The binder covers a largely helical surface where acidic side chains border a greasy, methionine-rich strip, with a small glycine- and serine-containing loop alongside. This surface belongs to the lysozyme inhibitor LprI-like N-terminal domain-containing protein from Devosia, and the binder is a nanobody. Every structure and every binding effect described here comes from computation; none has been measured.

Target sequence: MLKRYLFVLPMLLLISPGQADDVLDELSARSHVPVGELEDILADCETTQMAMNLCAFYDFVEADMNLEKIVQDNAEGMSKTETKAHLDEIAAWRSEAEGECNAAADEEAEGGSMRPMVYSYCMQEKLDQRATEEVEG

Starting nanobody: DVQLVESGGGVVQPGGSLRLSCVASGYTSGINIMGWYRQAPGKEREKVAHIFSNGFINYADSAKGRFTISRDESKNTVYLQMNSLRPEDTAAYYCRAGVLKGMVAYWGQGTLVTVSS

Predicted starting complex, target first:
Amino acid sequence: MLKRYLFVLPMLLLISPGQADDVLDELSARSHVPVGELEDILADCETTQMAMNLCAFYDFVEADMNLEKIVQDNAEGMSKTETKAHLDEIAAWRSEAEGECNAAADEEAEGGSMRPMVYSYCMQEKLDQRATEEVEG
Amino acid sequence: DVQLVESGGGVVQPGGSLRLSCVASGYTSGINIMGWYRQAPGKEREKVAHIFSNGFINYADSAKGRFTISRDESKNTVYLQMNSLRPEDTAAYYCRAGVLKGMVAYWGQGTLVTVSS
């Protein structure tokens, strides 16, 4: 009677999730801000423009990492040639998205202190849309 | 949702002045950018001036030196002081509020400005 119900392993193997640990590590690497300092800043995203920019950058990094994971998962079903062709397609798409979001950031902020925030949210939106296409496609 | 109501449009002679007002209501806490666009008959809508939640101001070249954007203490009302008006400033003027998270924009109904002798 025990055998089948012991397959409810999530309760027995409950791993304390590293909340946004992977995203914080990546944000730390890209921003050159230590993880502990980022945790303090991200606790209140509306205190300063720097905090708002870093919170937007966190959302961008999270979307970027999510797309990378989906692309890696899809590659497990591909040949080396197919994988390279798809990675090249993603790289071309990303270059275009970056150009568009730089243009949007210049149009909205024109070099002001909010420019990074505009760029980050623009990129997040594009990355989320691409991730949806990768899953469905 | 955010609602935007413009006022202050009208008819003035060249060289005259007008002050436009835009009041935001509803869920205004996420607004990062407020400002003014205009659209003349047969032309595309174009930026006039923006003011950001951090106080940064951006003017179109056509507005620099003649127009001043400002905001009240509540940050829910934005003004456009338009001086030295010219016939080419004749347009419908639209208030815009931008919410960058989600890349959403809200627009007012527009207020008509006519500059003619």

Residues are numbered sequentially along each chain, so nanobody numbers may differ from standard antibody schemes.

In the starting model, CDR3 supplies two positive charges: binder R96 forms a salt bridge with target E108, and binder K101 forms one with target D59 while lying against Y121. Between them, binder L100 rests on target M117, V118 and Y121, and M103 touches Y121 and C122. From CDR2, binder F52 covers target E108, A109 and M114, N54 hydrogen-bonds to Q49 and S113, F56 sits against G112, and N58 bonds to E110. Binder I33 in CDR1 meets E108, and framework K47 bonds to the backbone of E107. This design is the first reference.

### K101→G

The mutation K101→G in CDR3 gives a poorer predicted binder, so the starting design remains the reference. K101 pairs with target D59 and lies along Y121. Glycine has no side chain to do either, and the mutant's placement is too uncertain to read new contacts from. Losing a positive charge beside an acidic residue probably contributes to the decline.

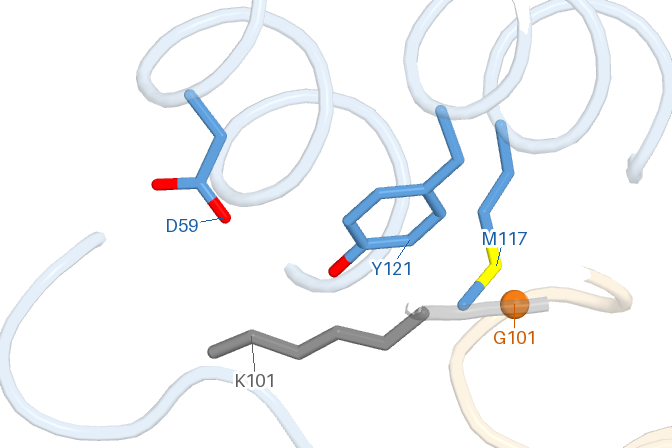
K101→G laid onto the earlier pose, with the old side chain in gray, the new one in orange and target residues D59, M117 and Y121 in blue. Throughout, dashed lines are the polar contacts of just the one model drawn; the text follows the consensus of the predictions, so the two can differ.

### H50→S

The mutation H50→S in CDR2 comes out ahead in the prediction, and the mutant becomes the reference. H50 only grazes target E108, and S50 makes no lasting contact with the target at all. The contacts therefore do not explain the gain; they show only that the histidine was contributing little direct contact here.

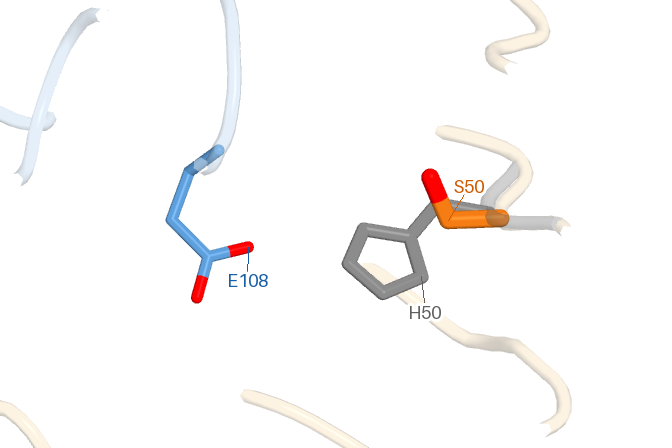
H50→S in CDR2, shown with target residue E108.

### N54→F

With N54→F, also in CDR2, predicted binding is much weaker, and the reference keeps N54. In the reference, N54 sits against target M114; in the starting model it also hydrogen-bonds to Q49 and S113. The mutant has no reliable modelled placement, so F54's contacts are unknown. A plausible reason for the drop is that a large aromatic ring cannot replace a compact polar side chain beside Q49 and S113.

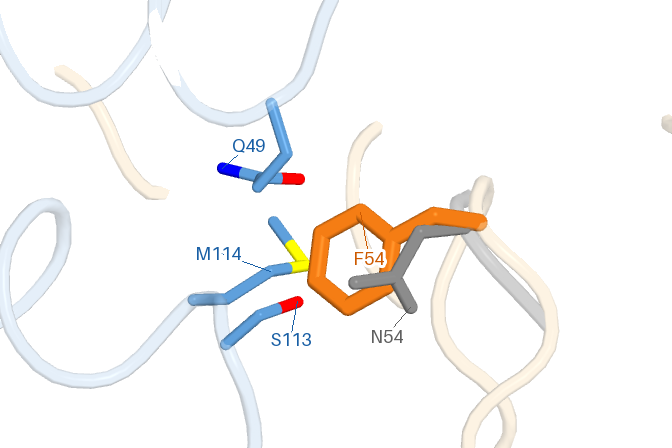
N54→F laid onto the earlier pose, near target residues Q49, S113 and M114.

### F52→W + G102→T

This double mutant, changing CDR2 and CDR3 together, is predicted to bind more weakly, and the reference stands. F52 covers target E108, A109 and M114. W52 keeps E108 and M114, leaves A109, and reaches M117 and V118. At position 102, glycine and threonine alike merely brush target E125. Binder K47 exchanges its bond to the E107 backbone for a salt bridge with E110. The wider aromatic contact does not bring a predicted gain, and the contacts do not show which mutation is responsible for the loss.

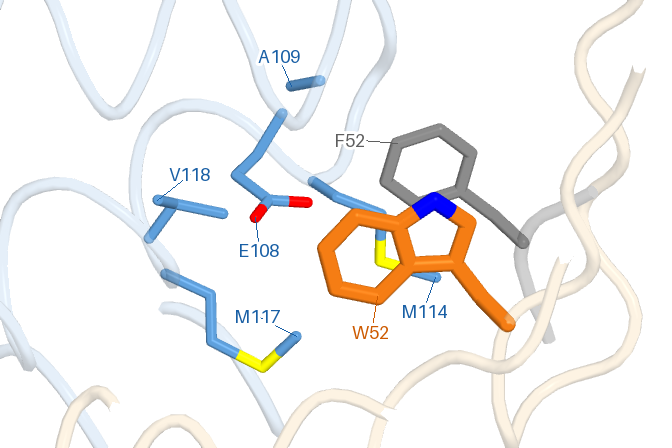
F52→W in CDR2, with target residues E108, A109, M114, M117 and V118.

### N54→M + L100→F

The predicted effect of this pair is strongly negative, so neither mutation is carried forward. N54 rests on target M114, while L100 in CDR3 lies across M117, V118 and Y121. The mutant cannot be placed with confidence, leaving the contacts of M54 and F100 unresolved. One mutation removes a polar side chain and the other puts a bulky ring in place of leucine. Either could be harmful, but the pair cannot separate them.

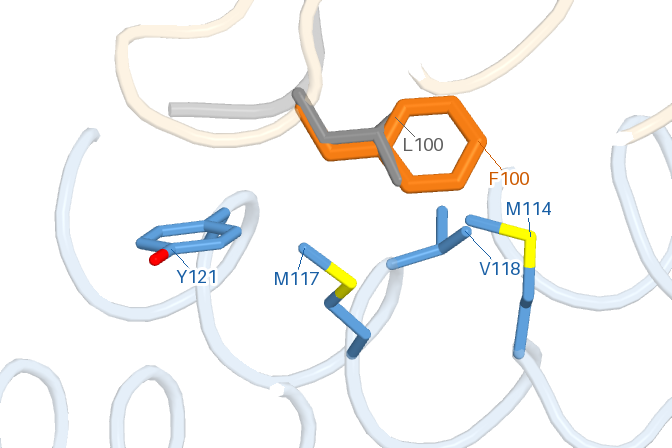
L100→F laid onto the earlier pose, with target residues M114, M117, V118 and Y121.

### S53→K + K101→I

Together, these mutations make a far poorer predicted binder, and the reference is unchanged. S53 in CDR2 lightly touches target M114; K101 holds its salt bridge with D59 and its contact with Y121. No dependable pose shows where K53 and I101 would go. Isoleucine is greasy but uncharged, so it cannot pair with D59, which may explain part of the loss. The effect of K53 remains unknown.

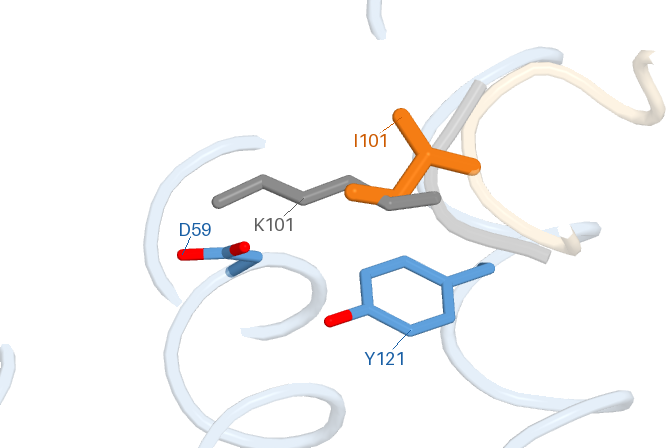
K101→I laid onto the earlier pose, facing target residues D59 and Y121.

### S53→N

Changing S53 to asparagine leaves predicted binding about level, and the reference keeps serine. S53 has only a light touch on target M114, and N53 has no stable contact. Elsewhere, binder F56 gains contact with A109. Serine and asparagine are both small to medium-sized, polar and uncharged, which fits the flat result at a position with so little contact.

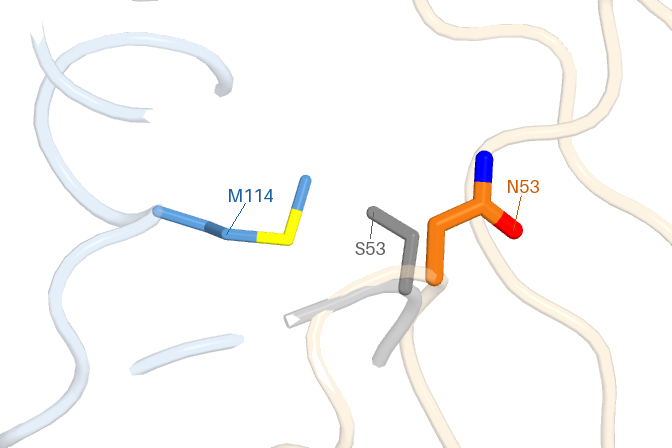
S53→N in CDR2, near target residue M114.

### F52→S + G98→F

This pair is predicted to bind far more tightly, and both mutations enter the reference. The aromatic F52 had covered target E108, A109 and M114; the smaller S52 retains only M114. In CDR3, G98 had no stable contact, whereas F98 now lies against E108. Binder I33 and L100 both gain contact with M114, while N54 loses it. Aromatic bulk at 98 may serve this surface better than bulk at 52, but the two mutations were made together and their shares of the gain are unknown.

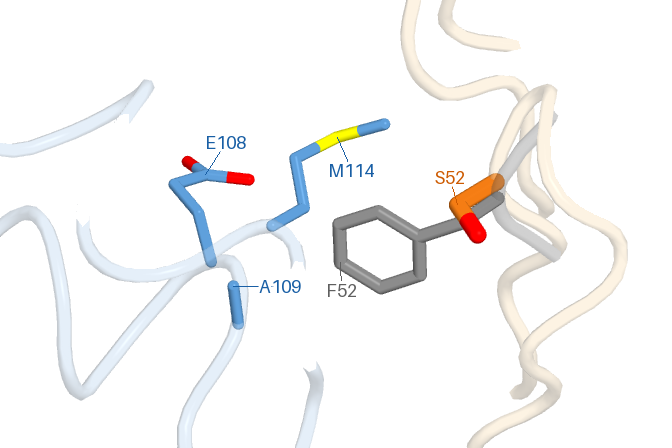
F52→S in CDR2, with target residues E108, A109 and M114.

### L100→V + G102→P

Here predicted binding is much weaker, and the reference retains L100 and G102. L100 spans target M114, M117, V118 and Y121; the shorter V100 keeps the last three but loses M114. P102, like G102, just skims E125, and binder M103 gives up its own contact with that residue. K47 and N58 gain contacts with E110, including a salt bridge from K47, yet these do not rescue the prediction. Valine's smaller size may account for the lost reach, though proline's contribution cannot be separated.

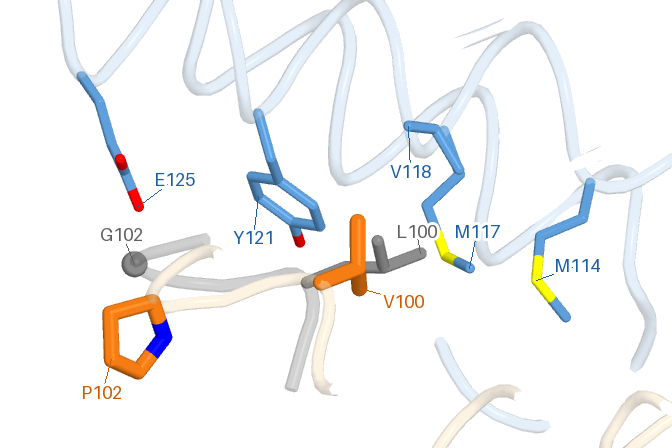
L100→V and G102→P in CDR3, with target residues M114, M117, V118, Y121 and E125.

### S50→H

Restoring histidine at position 50 makes almost no difference to predicted binding, and S50 stays in the reference. Serine has no lasting contact, while H50 lies against target E108 and its side chain hydrogen-bonds to that residue's backbone. These added contacts bring no predicted advantage, and the model does not show what offsets them. The earlier preference for serine is therefore not clearly repeated in this changed background.

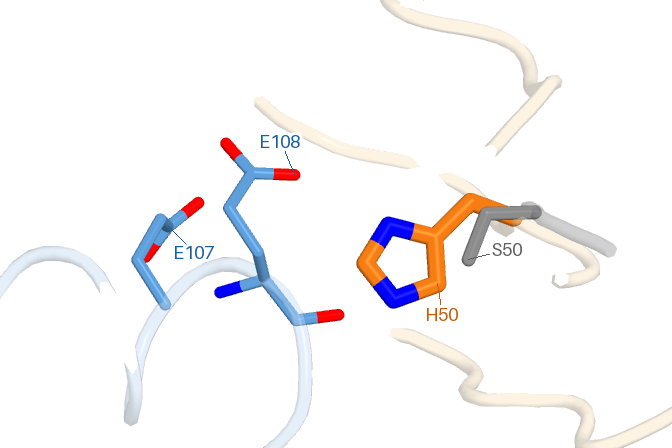
S50→H in CDR2, with target residues E107 and E108.

### I33→V + F98→N

This mutant falls far behind in the prediction, so I33 and F98 remain. In the reference, I33 touches target E108 and M114, and F98 covers E108. The new side chains have no trustworthy placement. Both mutations reduce greasy bulk, one slightly and one substantially, which may weaken the cover over this patch. Their individual effects are not resolved.

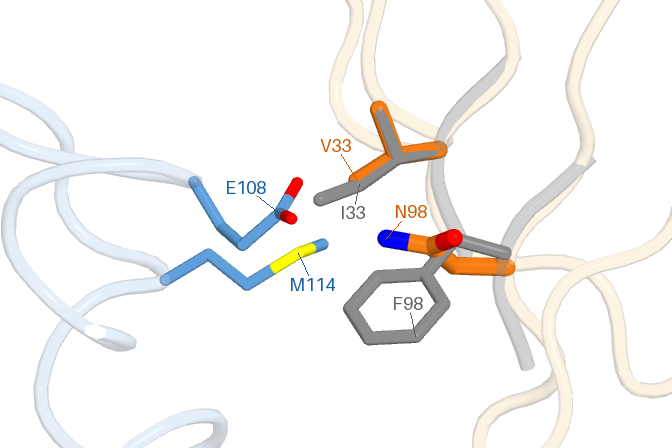
I33→V and F98→N laid onto the earlier pose, near target residues E108 and M114.

### R96→G + K101→L

Removing these two CDR3 charges is predicted to weaken binding severely, and the reference keeps both. R96 forms a salt bridge with target E108, while K101 lies against Y121 in this reference model. The mutant yields no firm pose for G96 or L101. Since neither replacement carries a charge, poorer complementarity with the acidic surface is a likely reason, but the damage cannot be divided between them.

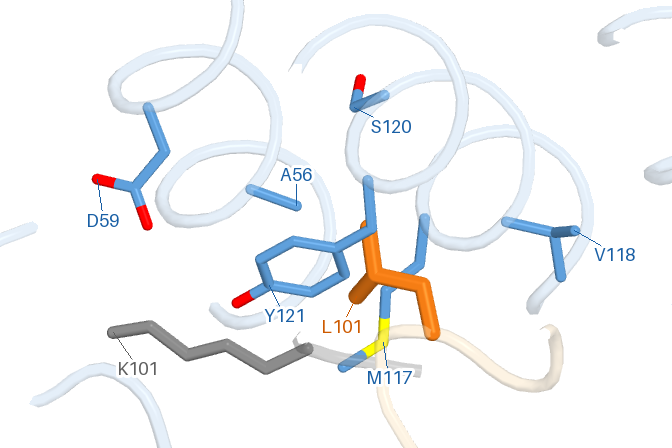
K101→L laid onto the earlier pose, with target residues A56, D59, M117, V118, S120 and Y121.

### F56→E

Replacing F56 with glutamate in CDR2 produces a better predicted binder, and the mutant becomes the reference. F56 rests on target G111 and G112. E56 touches G112 and S113 and hydrogen-bonds to both the backbone and side chain of S113. Binder N58 also gains contact with E110. A polar side chain able to bond with this small, exposed loop probably suits it better than an aromatic ring.

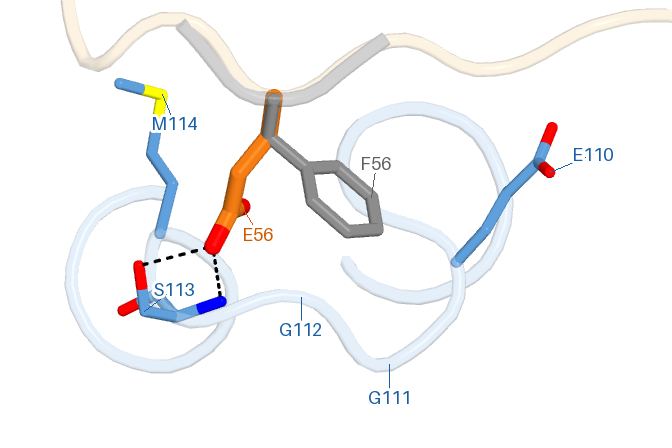
F56→E in CDR2, with target residues E110, G111, G112, S113 and M114.

### G102→L

The predicted effect of G102→L is negative, and glycine stays in the reference. Both G102 and L102 make only marginal contact with target E125, so leucine's extra bulk finds no useful new partner. Meanwhile, binder K101 loses its salt bridge with D59. That loss may contribute, although the model does not show how the mutation causes it.

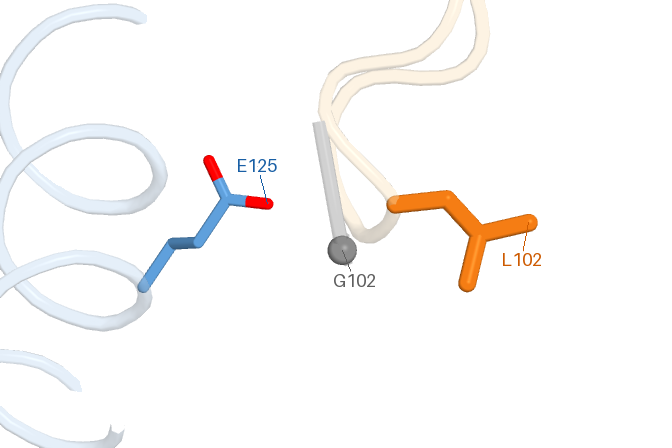
G102→L in CDR3, near target residue E125.

### N54→W

With tryptophan at position 54, the mutant is predicted to bind far more weakly, and the reference retains N54. Asparagine hydrogen-bonds to target Q49 and S113. W54 instead lies against target T47, T48 and M52, while binder N32 and L100 both lose contact with M114. The new aromatic contacts probably do not repay the lost polar bonds and the disturbed contacts around M114.

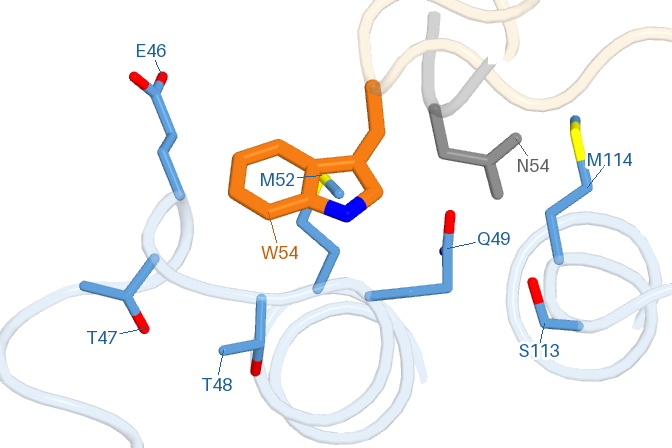
N54→W in CDR2, with target residues E46, T47, T48, Q49, M52, S113 and M114.

### The final design

The best design overall is the reference after F56→E. It carries H50→S, F52→S, G98→F and F56→E, and is predicted to bind far more tightly than the starting nanobody, with a confidently modelled interface.

Final nanobody: DVQLVESGGGVVQPGGSLRLSCVASGYTSGINIMGWYRQAPGKEREKVASISSNGEINYADSAKGRFTISRDESKNTVYLQMNSLRPEDTAAYYCRAFVLKGMVAYWGQGTLVTVSS

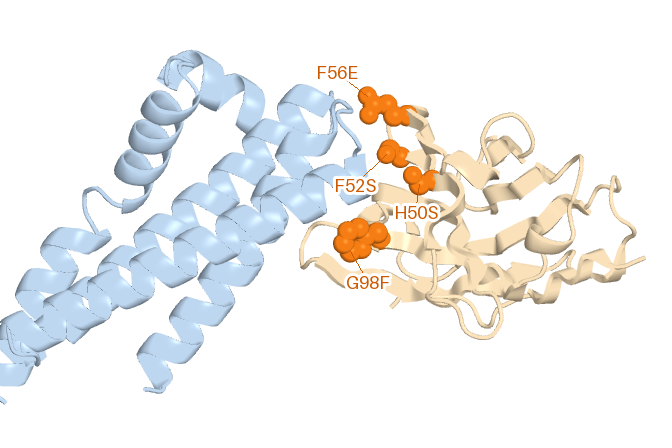
The whole final complex, with the target in pale blue, the binder in pale orange and the side chains that differ from the start as orange spheres.

### What this target wants from a binder

The predictions favor positive charge facing the acidic residues: K101 near D59 and R96 at E108. Losing K101 alone is unfavorable; the evidence for R96 comes only from a paired mutation. Between these charges, L100 suits the greasy strip of M114, M117, V118 and Y121. Phenylalanine and valine there both appear in much poorer predicted binders, but always alongside another mutation.

Position 54 favors compact, polar asparagine, which can bond to Q49 and S113; large aromatic replacements are best avoided. Position 56 favors glutamate, which bonds to S113 in the loop. F98 over E108, paired with small S52, is a promising combination, though neither half has been tested alone. I33 adds greasy contact with E108 and M114, but its importance is likewise unisolated.

Keep G102: leucine is unfavorable there, and threonine and proline occur only in weaker predicted pairs. Positions 50 and 53 offer more freedom. Serine at 50 helps in one background and is about equal to histidine in another, while serine and asparagine are nearly interchangeable at 53. Across this surface, extra contact alone is a poor guide; the predictions favor side chains whose charge, size and polarity match their neighbors.